# Reshaping a minibinder for a CheY-like protein

The target was a CheY-like chemotaxis protein from Amorphus. Its binding site was a largely helical surface, mixing charged and hydrophobic side chains and bordered by loops.

Target sequence: MAPFKILMCDDEAEIVEELSEFFNEHGWEVRLCHNTVDAKRLLVEGPRPDLLLTDLRLDDRDGTSLIAFAQALPKEMRPQLHAIMTGYVIEDTTADDLGADVLYLKPVDPVALLNDVERRLAI

Starting 69-residue minibinder: SEEEMQRARIYLELIKEAVLQIAEANGLEGGVESEEEIKKIIEEAVAGMNVEELKTLLDELIEEVDALQ

A model of the two together, with the target as the first chain:
């Protein structure tokens, strides 16, 4: 079975490198990016990720523009699962309000995150 | 080809986005009118570039965007 692929987008390099290593150790193919322009380019060039995981505030812009871009891609290029990581939640804001499938509050427990995304991708 | 034209359009849009981020980081405060002027300048500057030239330019701009962080 081919490994799951994640495109992980966050400008906090040290934290995301640890999370990246955790996913990699658990058999995922990880690509990192630190800005929205690079993330959009990687989505267009492929390969198609199973999971797009992005910080809500990527490069001082909102990560929802990245999510909207990804959701507008043709099906064969579009991530299966769109997830947002955030350090804060505006009251009553849901993942769906932001165009994503799920929100994760920082700090993120890597084990809990991995289990949840694998459960969601199995469906 | 249709795929090359579509990719070139996407690269152009990403080039515009990258340049605007670089400009903002260098203290250029922009409104909608400023952004439209920058986008027009970019379109004129890359007029005649093929998809591979646009990709090369985009790759260079992404490196610059990364260096801002």
């Amino acid at each position: 079975m081919a490994p799951f692929k994640i495109l992980m987008c966050d400008d906090e390099a040290e934290i995301v490198e640890e999370l990246s290593e955790f996913f990699n150790e658990h058999g995922w193919e990880v690509r990192l990016c630190h800005n929205t322009v690079d993330a959009k380019r990687l989505l267009v060039e492929g390969p198609r990720p199973d999971l797009l995981l992005t910080d809500l505030r990527l490069d001082d812009r909102d990560g929802t523009s990245l999510i909207a871009f990804a959701q507008a891609l043709p099906k064969e290029m579009r991530p299966q699962l769109h997830a947002i990581m955030t350090g804060y939640v505006i009251e009553d804001t849901t993942a769906d309000d932001l165009g994503a499938d799920v929100l994760y509050l920082k700090p993120v427990d890597p084990v809990a995150l991995l289990n949840d995304v694998e459960r969601r991708l199995a469906i | 080809s249709e795929e090359e034209m579509q990719r070139a359009r996407i690269y152009l849009e990403l080039i515009k986005e990258a340049v605007l981020q670089i400009a903002e980081a260098n203290g250029l405060e922009g409104g909608v009118e400023s952004e439209e002027e920058i986008k027009k300048i970019i379109e004129e500057a890359v007029a005649g570039m093929n998809v591979e030239e646009l990709k090369t330019l985009l790759d260079e701009l992404i490196e610059e965007v990364d260096a801002l962080q």

Every structure here was computed, and every verdict on binding is a prediction from a modeled interface, not a measurement. Each round made swaps in the best binder so far, the current lead, and was judged against it.

## Round 1: asparagine in place of Glu36

This swap left predicted affinity about the same and was not kept. Neither side chain, on binder helix 2, made lasting contact with the target.

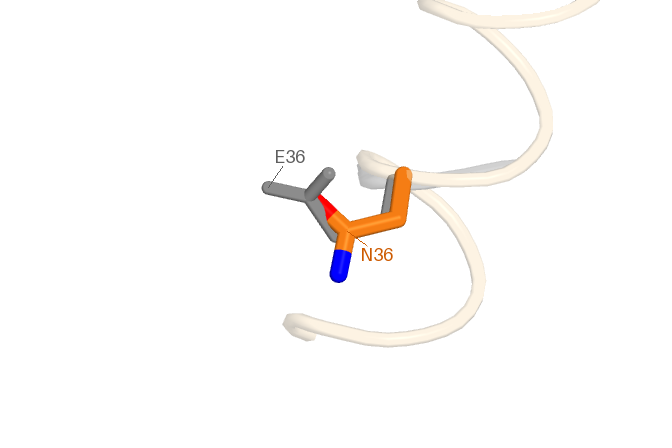
Asparagine (orange) in place of Glu36 (gray), with no target residue (blue in other close-ups) near enough to draw. The close-ups each come from a single predicted structure, whose polar contacts are dashed; a bond that most other predictions lack is treated as absent in the text.

## Round 2: valine in place of Thr56

Valine was expected to enhance affinity and joined the current lead. Neither residue at this helix 3 position engaged the target. Elsewhere, binder Arg7 settled against target Val44, while binder Gln69 lost its hydrogen bond to the backbone of target His34. These shifts did not clearly explain the gain.

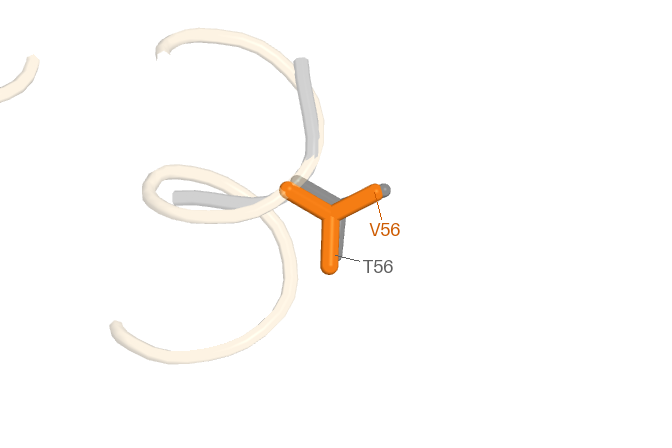
Valine in place of Thr56, with no target residue near enough to draw.

## Round 3: valine in place of Leu58

This variant was predicted to bind worse. Both residues rested against target Arg41 from helix 3, and binder Gln69 regained its hydrogen bond. The shorter valine may have fitted the arginine less snugly.

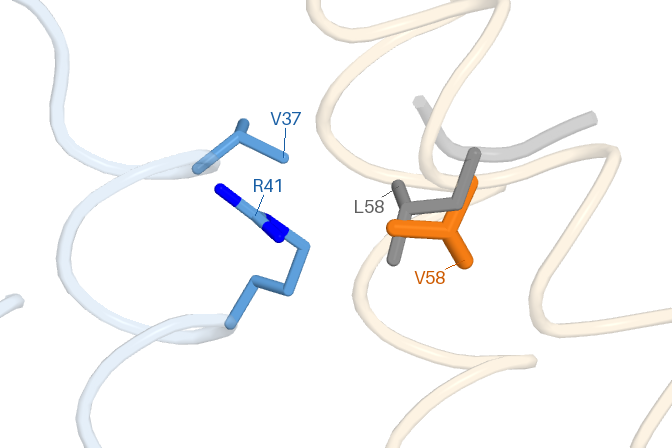
Valine in place of Leu58, beside target Val37 and Arg41.

## Round 4: proline in place of Ala18

Proline was expected to reduce affinity sharply. The alanine had touched target Val37, whereas the variant could not be placed reliably on the target. Proline lacks a backbone amide hydrogen and probably disturbed helix 1.

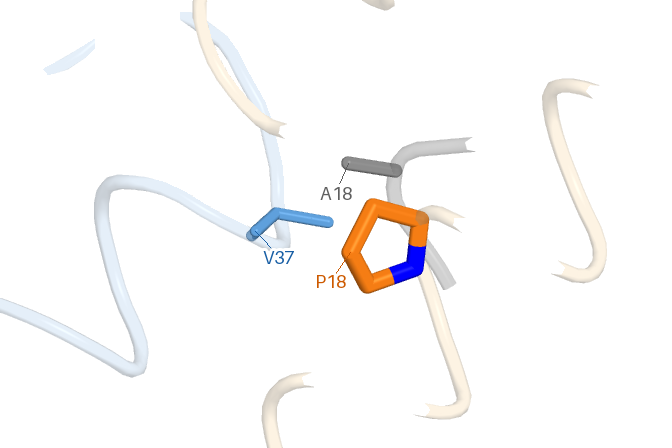
Proline in place of Ala18, beside target Val37.

## Round 5: aspartate in place of Ile62

Predicted binding was far worse with aspartate. From helix 3, isoleucine had nestled among target Val37, Asp38 and Arg41; without it, no convincing complex emerged. The swap likely removed hydrophobic packing while bringing two negative charges together.

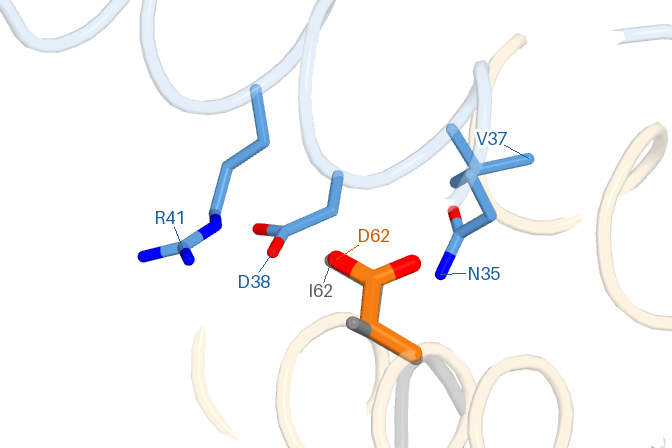
Aspartate in place of Ile62, overlaid on the earlier pose with target Asn35, Val37, Asp38 and Arg41.

## Round 6: methionine in place of Leu14

The methionine variant was predicted to bind far worse. Leucine, on helix 1, had lain against target Lys40 and Arg41, whose long hydrocarbon stems offer a greasy surface. The variant's placement was uncertain, perhaps because flexible methionine matched that surface poorly.

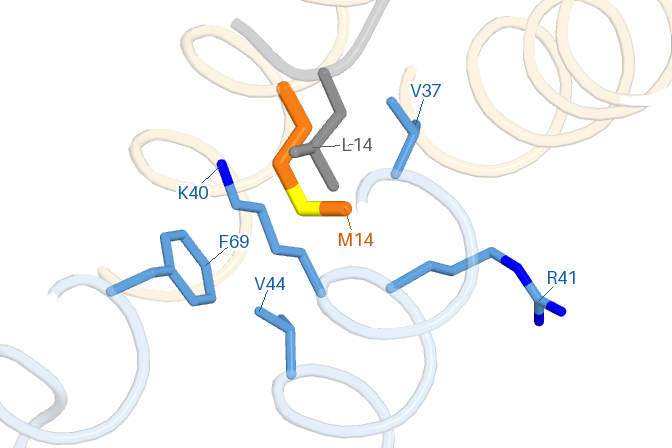
Methionine in place of Leu14, with target Val37, Lys40, Arg41, Val44 and Phe69.

## Round 7: lysine in place of Glu17

This charge reversal was expected to reduce affinity greatly. The helix 1 glutamate had touched target Val37 and formed a salt bridge with target Lys40. Lysine presumably turned attraction into repulsion, and no dependable binding arrangement was found.

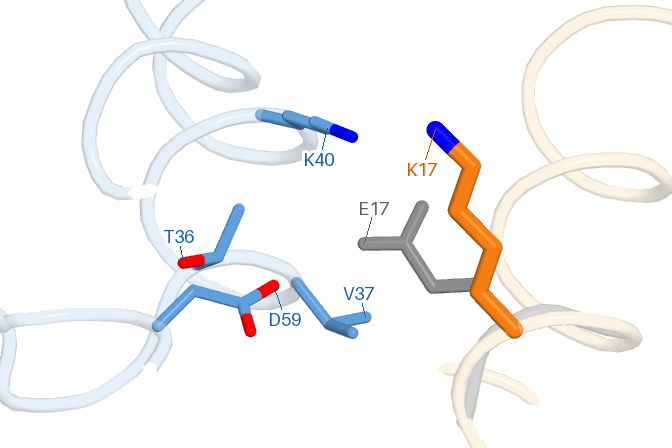
Lysine in place of Glu17, overlaid on the earlier pose with target Thr36, Val37, Lys40 and Asp59.

## Round 8: lysine in place of Asp66

With lysine here on helix 3, the design was predicted to bind worse. Aspartate had hydrogen-bonded to target Asn35, despite sitting near the negative target Asp38. Lysine paired with Asp38 but gave up that bond and approached the positive target Arg41.

Binder Arg7 and Gln69 gained hydrogen bonds, while binder Tyr11 lost its bond to target Glu45 and binder Ala18 left target Val37. The new contacts apparently did not cover the costs.

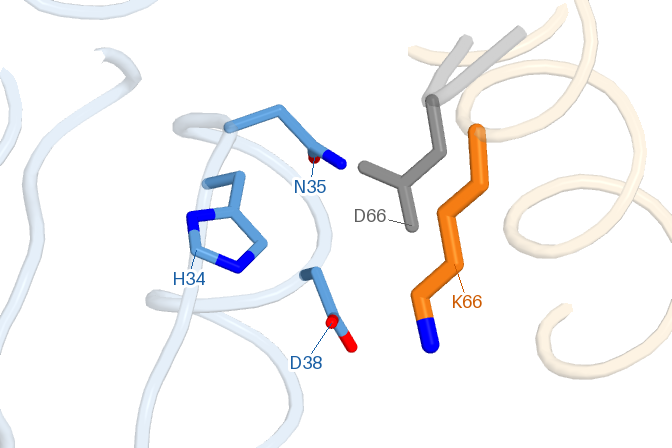
Lysine in place of Asp66, with target His34, Asn35 and Asp38.

## Round 9: phenylalanine in place of Leu14

Phenylalanine was expected to reduce affinity severely. It retained leucine's contacts with target Lys40 and Arg41 and also reached target Val44 and Phe69. Touching more need not mean fitting better: together with methionine, this suggested a preference for leucine's shape.

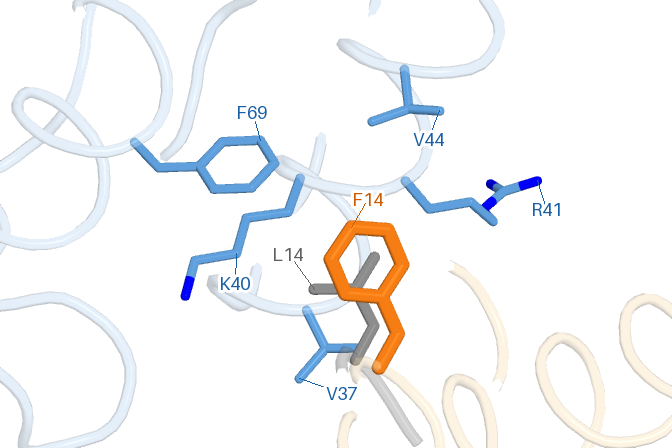
Phenylalanine in place of Leu14, with target Val37, Lys40, Arg41, Val44 and Phe69.

## Round 10: proline in place of Leu58

Far worse binding was predicted for this swap. Leucine had leaned on target Arg41, but the variant had no trustworthy position on the target. Proline plausibly distorted helix 3 as well as removing that packing.

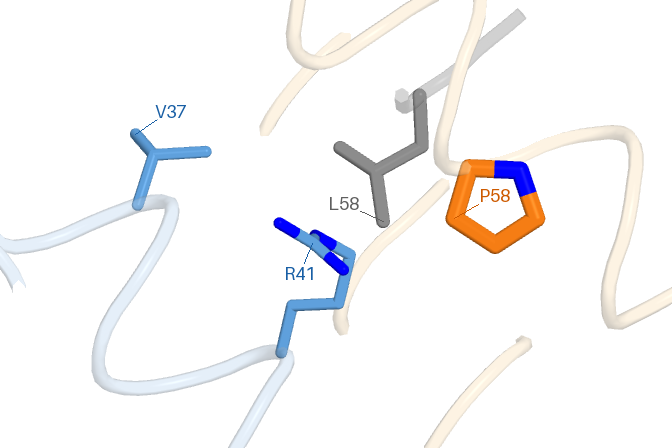
Proline in place of Leu58, beside target Val37 and Arg41.

## Round 11: swaps at Arg7, Val32, Glu35 and Ile62

Tyrosine in place of Arg7, proline in place of Val32, lysine in place of Glu35 and valine in place of Ile62 were together predicted to bind far worse. On helix 1, tyrosine kept the contact with target Val44 and added target Met77. Binder Val62 retained target Asp38 but lost Val37 and Arg41. The two helix 2 positions had no stable target contacts, though proline might have strained the fold. No single swap could be blamed from this round.

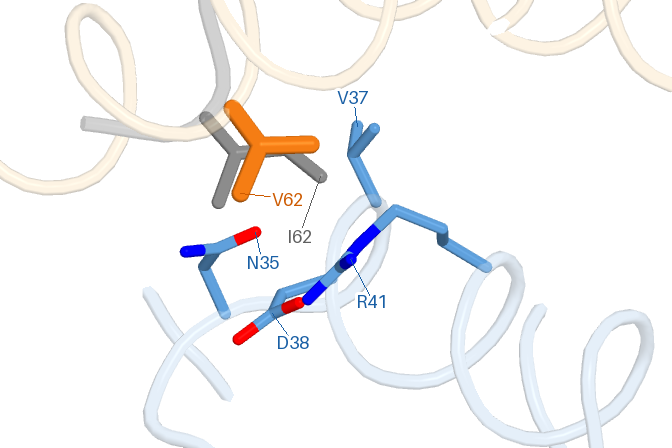
Valine in place of Ile62, with target Asn35, Val37, Asp38 and Arg41.

## Round 12: phenylalanine in place of Gln69

A ring at the binder's tail was expected to reduce affinity. Glutamine had only grazed target Asp11, while phenylalanine lay against target Asn35 and Asp59. Those polar neighbors may have been poor company for a hydrophobic group.

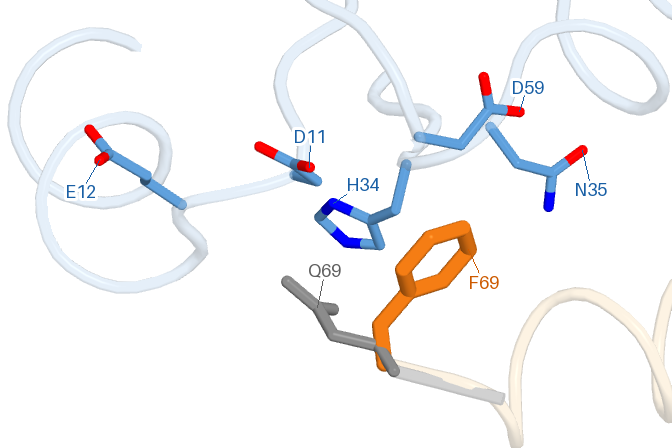
Phenylalanine in place of Gln69, with target Asp11, Glu12, His34, Asn35 and Asp59.

## Round 13: lysine in place of Arg7

The lysine variant was predicted to bind worse. It preserved the positive charge and the contact with target Val44, and binder Gln69 recovered its bond to target His34. The contacts left this loss unexplained.

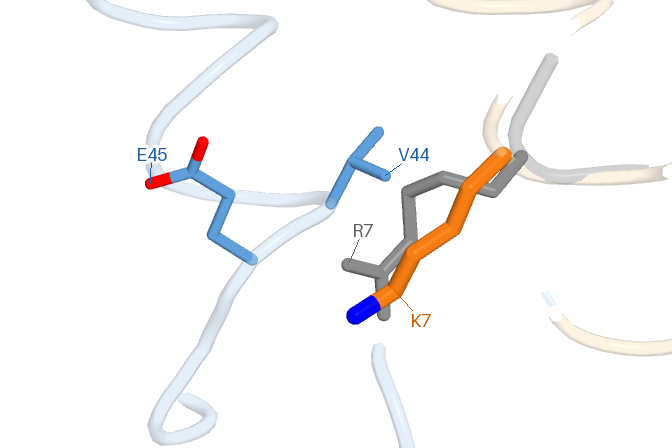
Lysine in place of Arg7, beside target Val44 and Glu45.

## Round 14: phenylalanine in place of Gln6

This design was predicted to bind better and became the current lead. Glutamine, early in helix 1, had no regular partner, but phenylalanine reached target Pro74 and Met77. Covering those nonpolar side chains probably extended the hydrophobic interface.

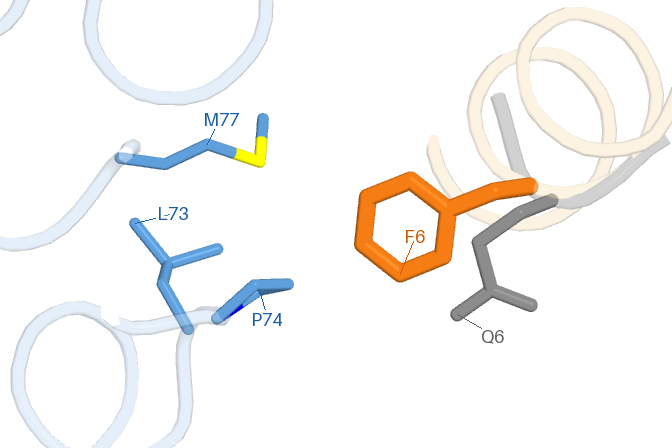
Phenylalanine in place of Gln6, with target Leu73, Pro74 and Met77.

## Round 15: valine in place of Ile62

Tried alone, this swap was expected to reduce affinity. Valine again touched target Asp38 while losing Val37 and Arg41, suggesting that isoleucine's extra carbon supplied useful reach.

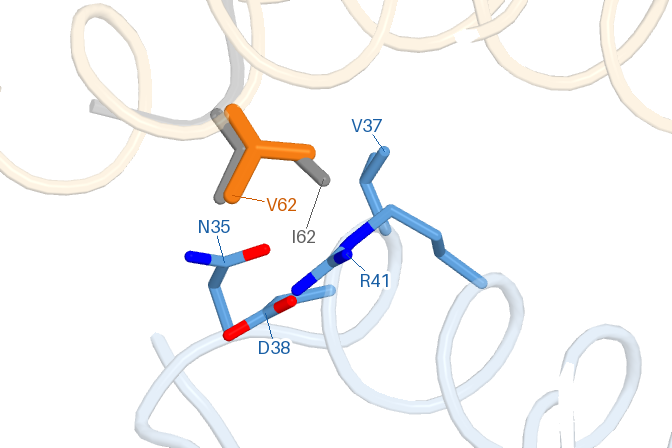
Valine in place of Ile62, with target Asn35, Val37, Asp38 and Arg41.

## Round 16: glutamate in place of Phe6

Glutamate made predicted binding worse. The packing against target Pro74 and Met77 vanished with nothing to replace it, supporting the idea that this patch favored a hydrophobic partner.

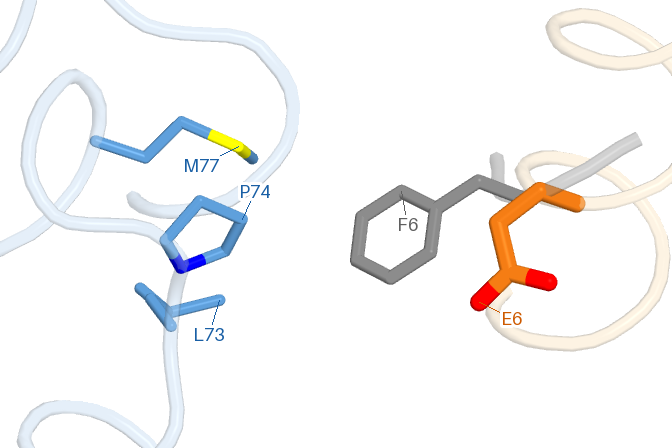
Glutamate in place of Phe6, with target Leu73, Pro74 and Met77.

## Round 17: swaps at Arg7, Glu37, Asp59 and Asp66

Tyrosine in place of Arg7, arginine in place of Glu37, histidine in place of Asp59 and asparagine in place of Asp66 were jointly expected to enhance affinity, and all were kept.

On helix 3, binder Asp59 had formed a salt bridge with target Arg41 but sat near the negative target Glu45. Histidine lay against both and hydrogen-bonded to Glu45. Binder Asn66 preserved the bond to target Asn35 without putting a negative charge beside target Asp38. Binder Tyr7 touched target Val44 as arginine had, and position 37, on helix 2, remained disengaged.

Elsewhere, binder Glu17 added packing against target Lys40, while binder Tyr11 and Ala18 lost theirs against target Glu45 and Val37. Reduced charge repulsion may have helped, but no swap was isolated.

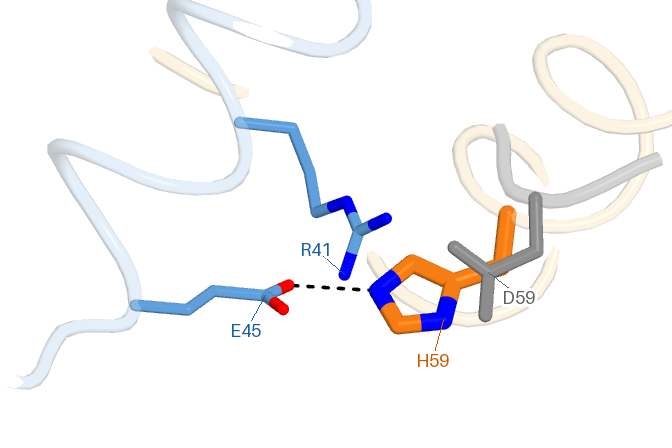
Histidine in place of binder Asp59, beside target Arg41 and Glu45.

## What this target wants from a binder

The round 17 design was best overall and was predicted to bind far better than the start. It carried Phe6, Tyr7, Arg37, Val56, His59 and Asn66.

Final sequence: SEEEMFYARIYLELIKEAVLQIAEANGLEGGVESEERIKKIIEEAVAGMNVEELKVLLHELIEEVNALQ

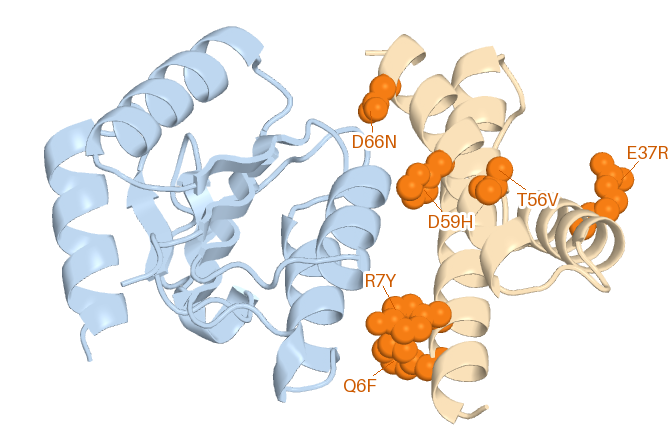
The final complex, with the target pale blue, the binder pale orange and side chains changed from the start as orange spheres.

The predictions favored a closely fitted hydrophobic face on helices 1 and 3. Binder Leu14 and Leu58 met target Arg41, with Leu14 also covering Lys40, while binder Ile62 spanned target Val37, Asp38 and Arg41. Binder Tyr7 and Ile10 covered target Val44, and an aromatic ring at binder position 6 reached target Pro74 and Met77.

Around that face, they favored a negative charge at binder position 17 for target Lys40. The best model also offered hydrogen bonds from binder Tyr11 and His59 to target Glu45, and from binder Asn66 to target Asn35.

Within the binder, the predictions argued against proline in the contacting helices, smaller residues at 58 or 62, methionine or phenylalanine at 14, lysine at 7, 17 or 66, glutamate at 6, and phenylalanine at the tail.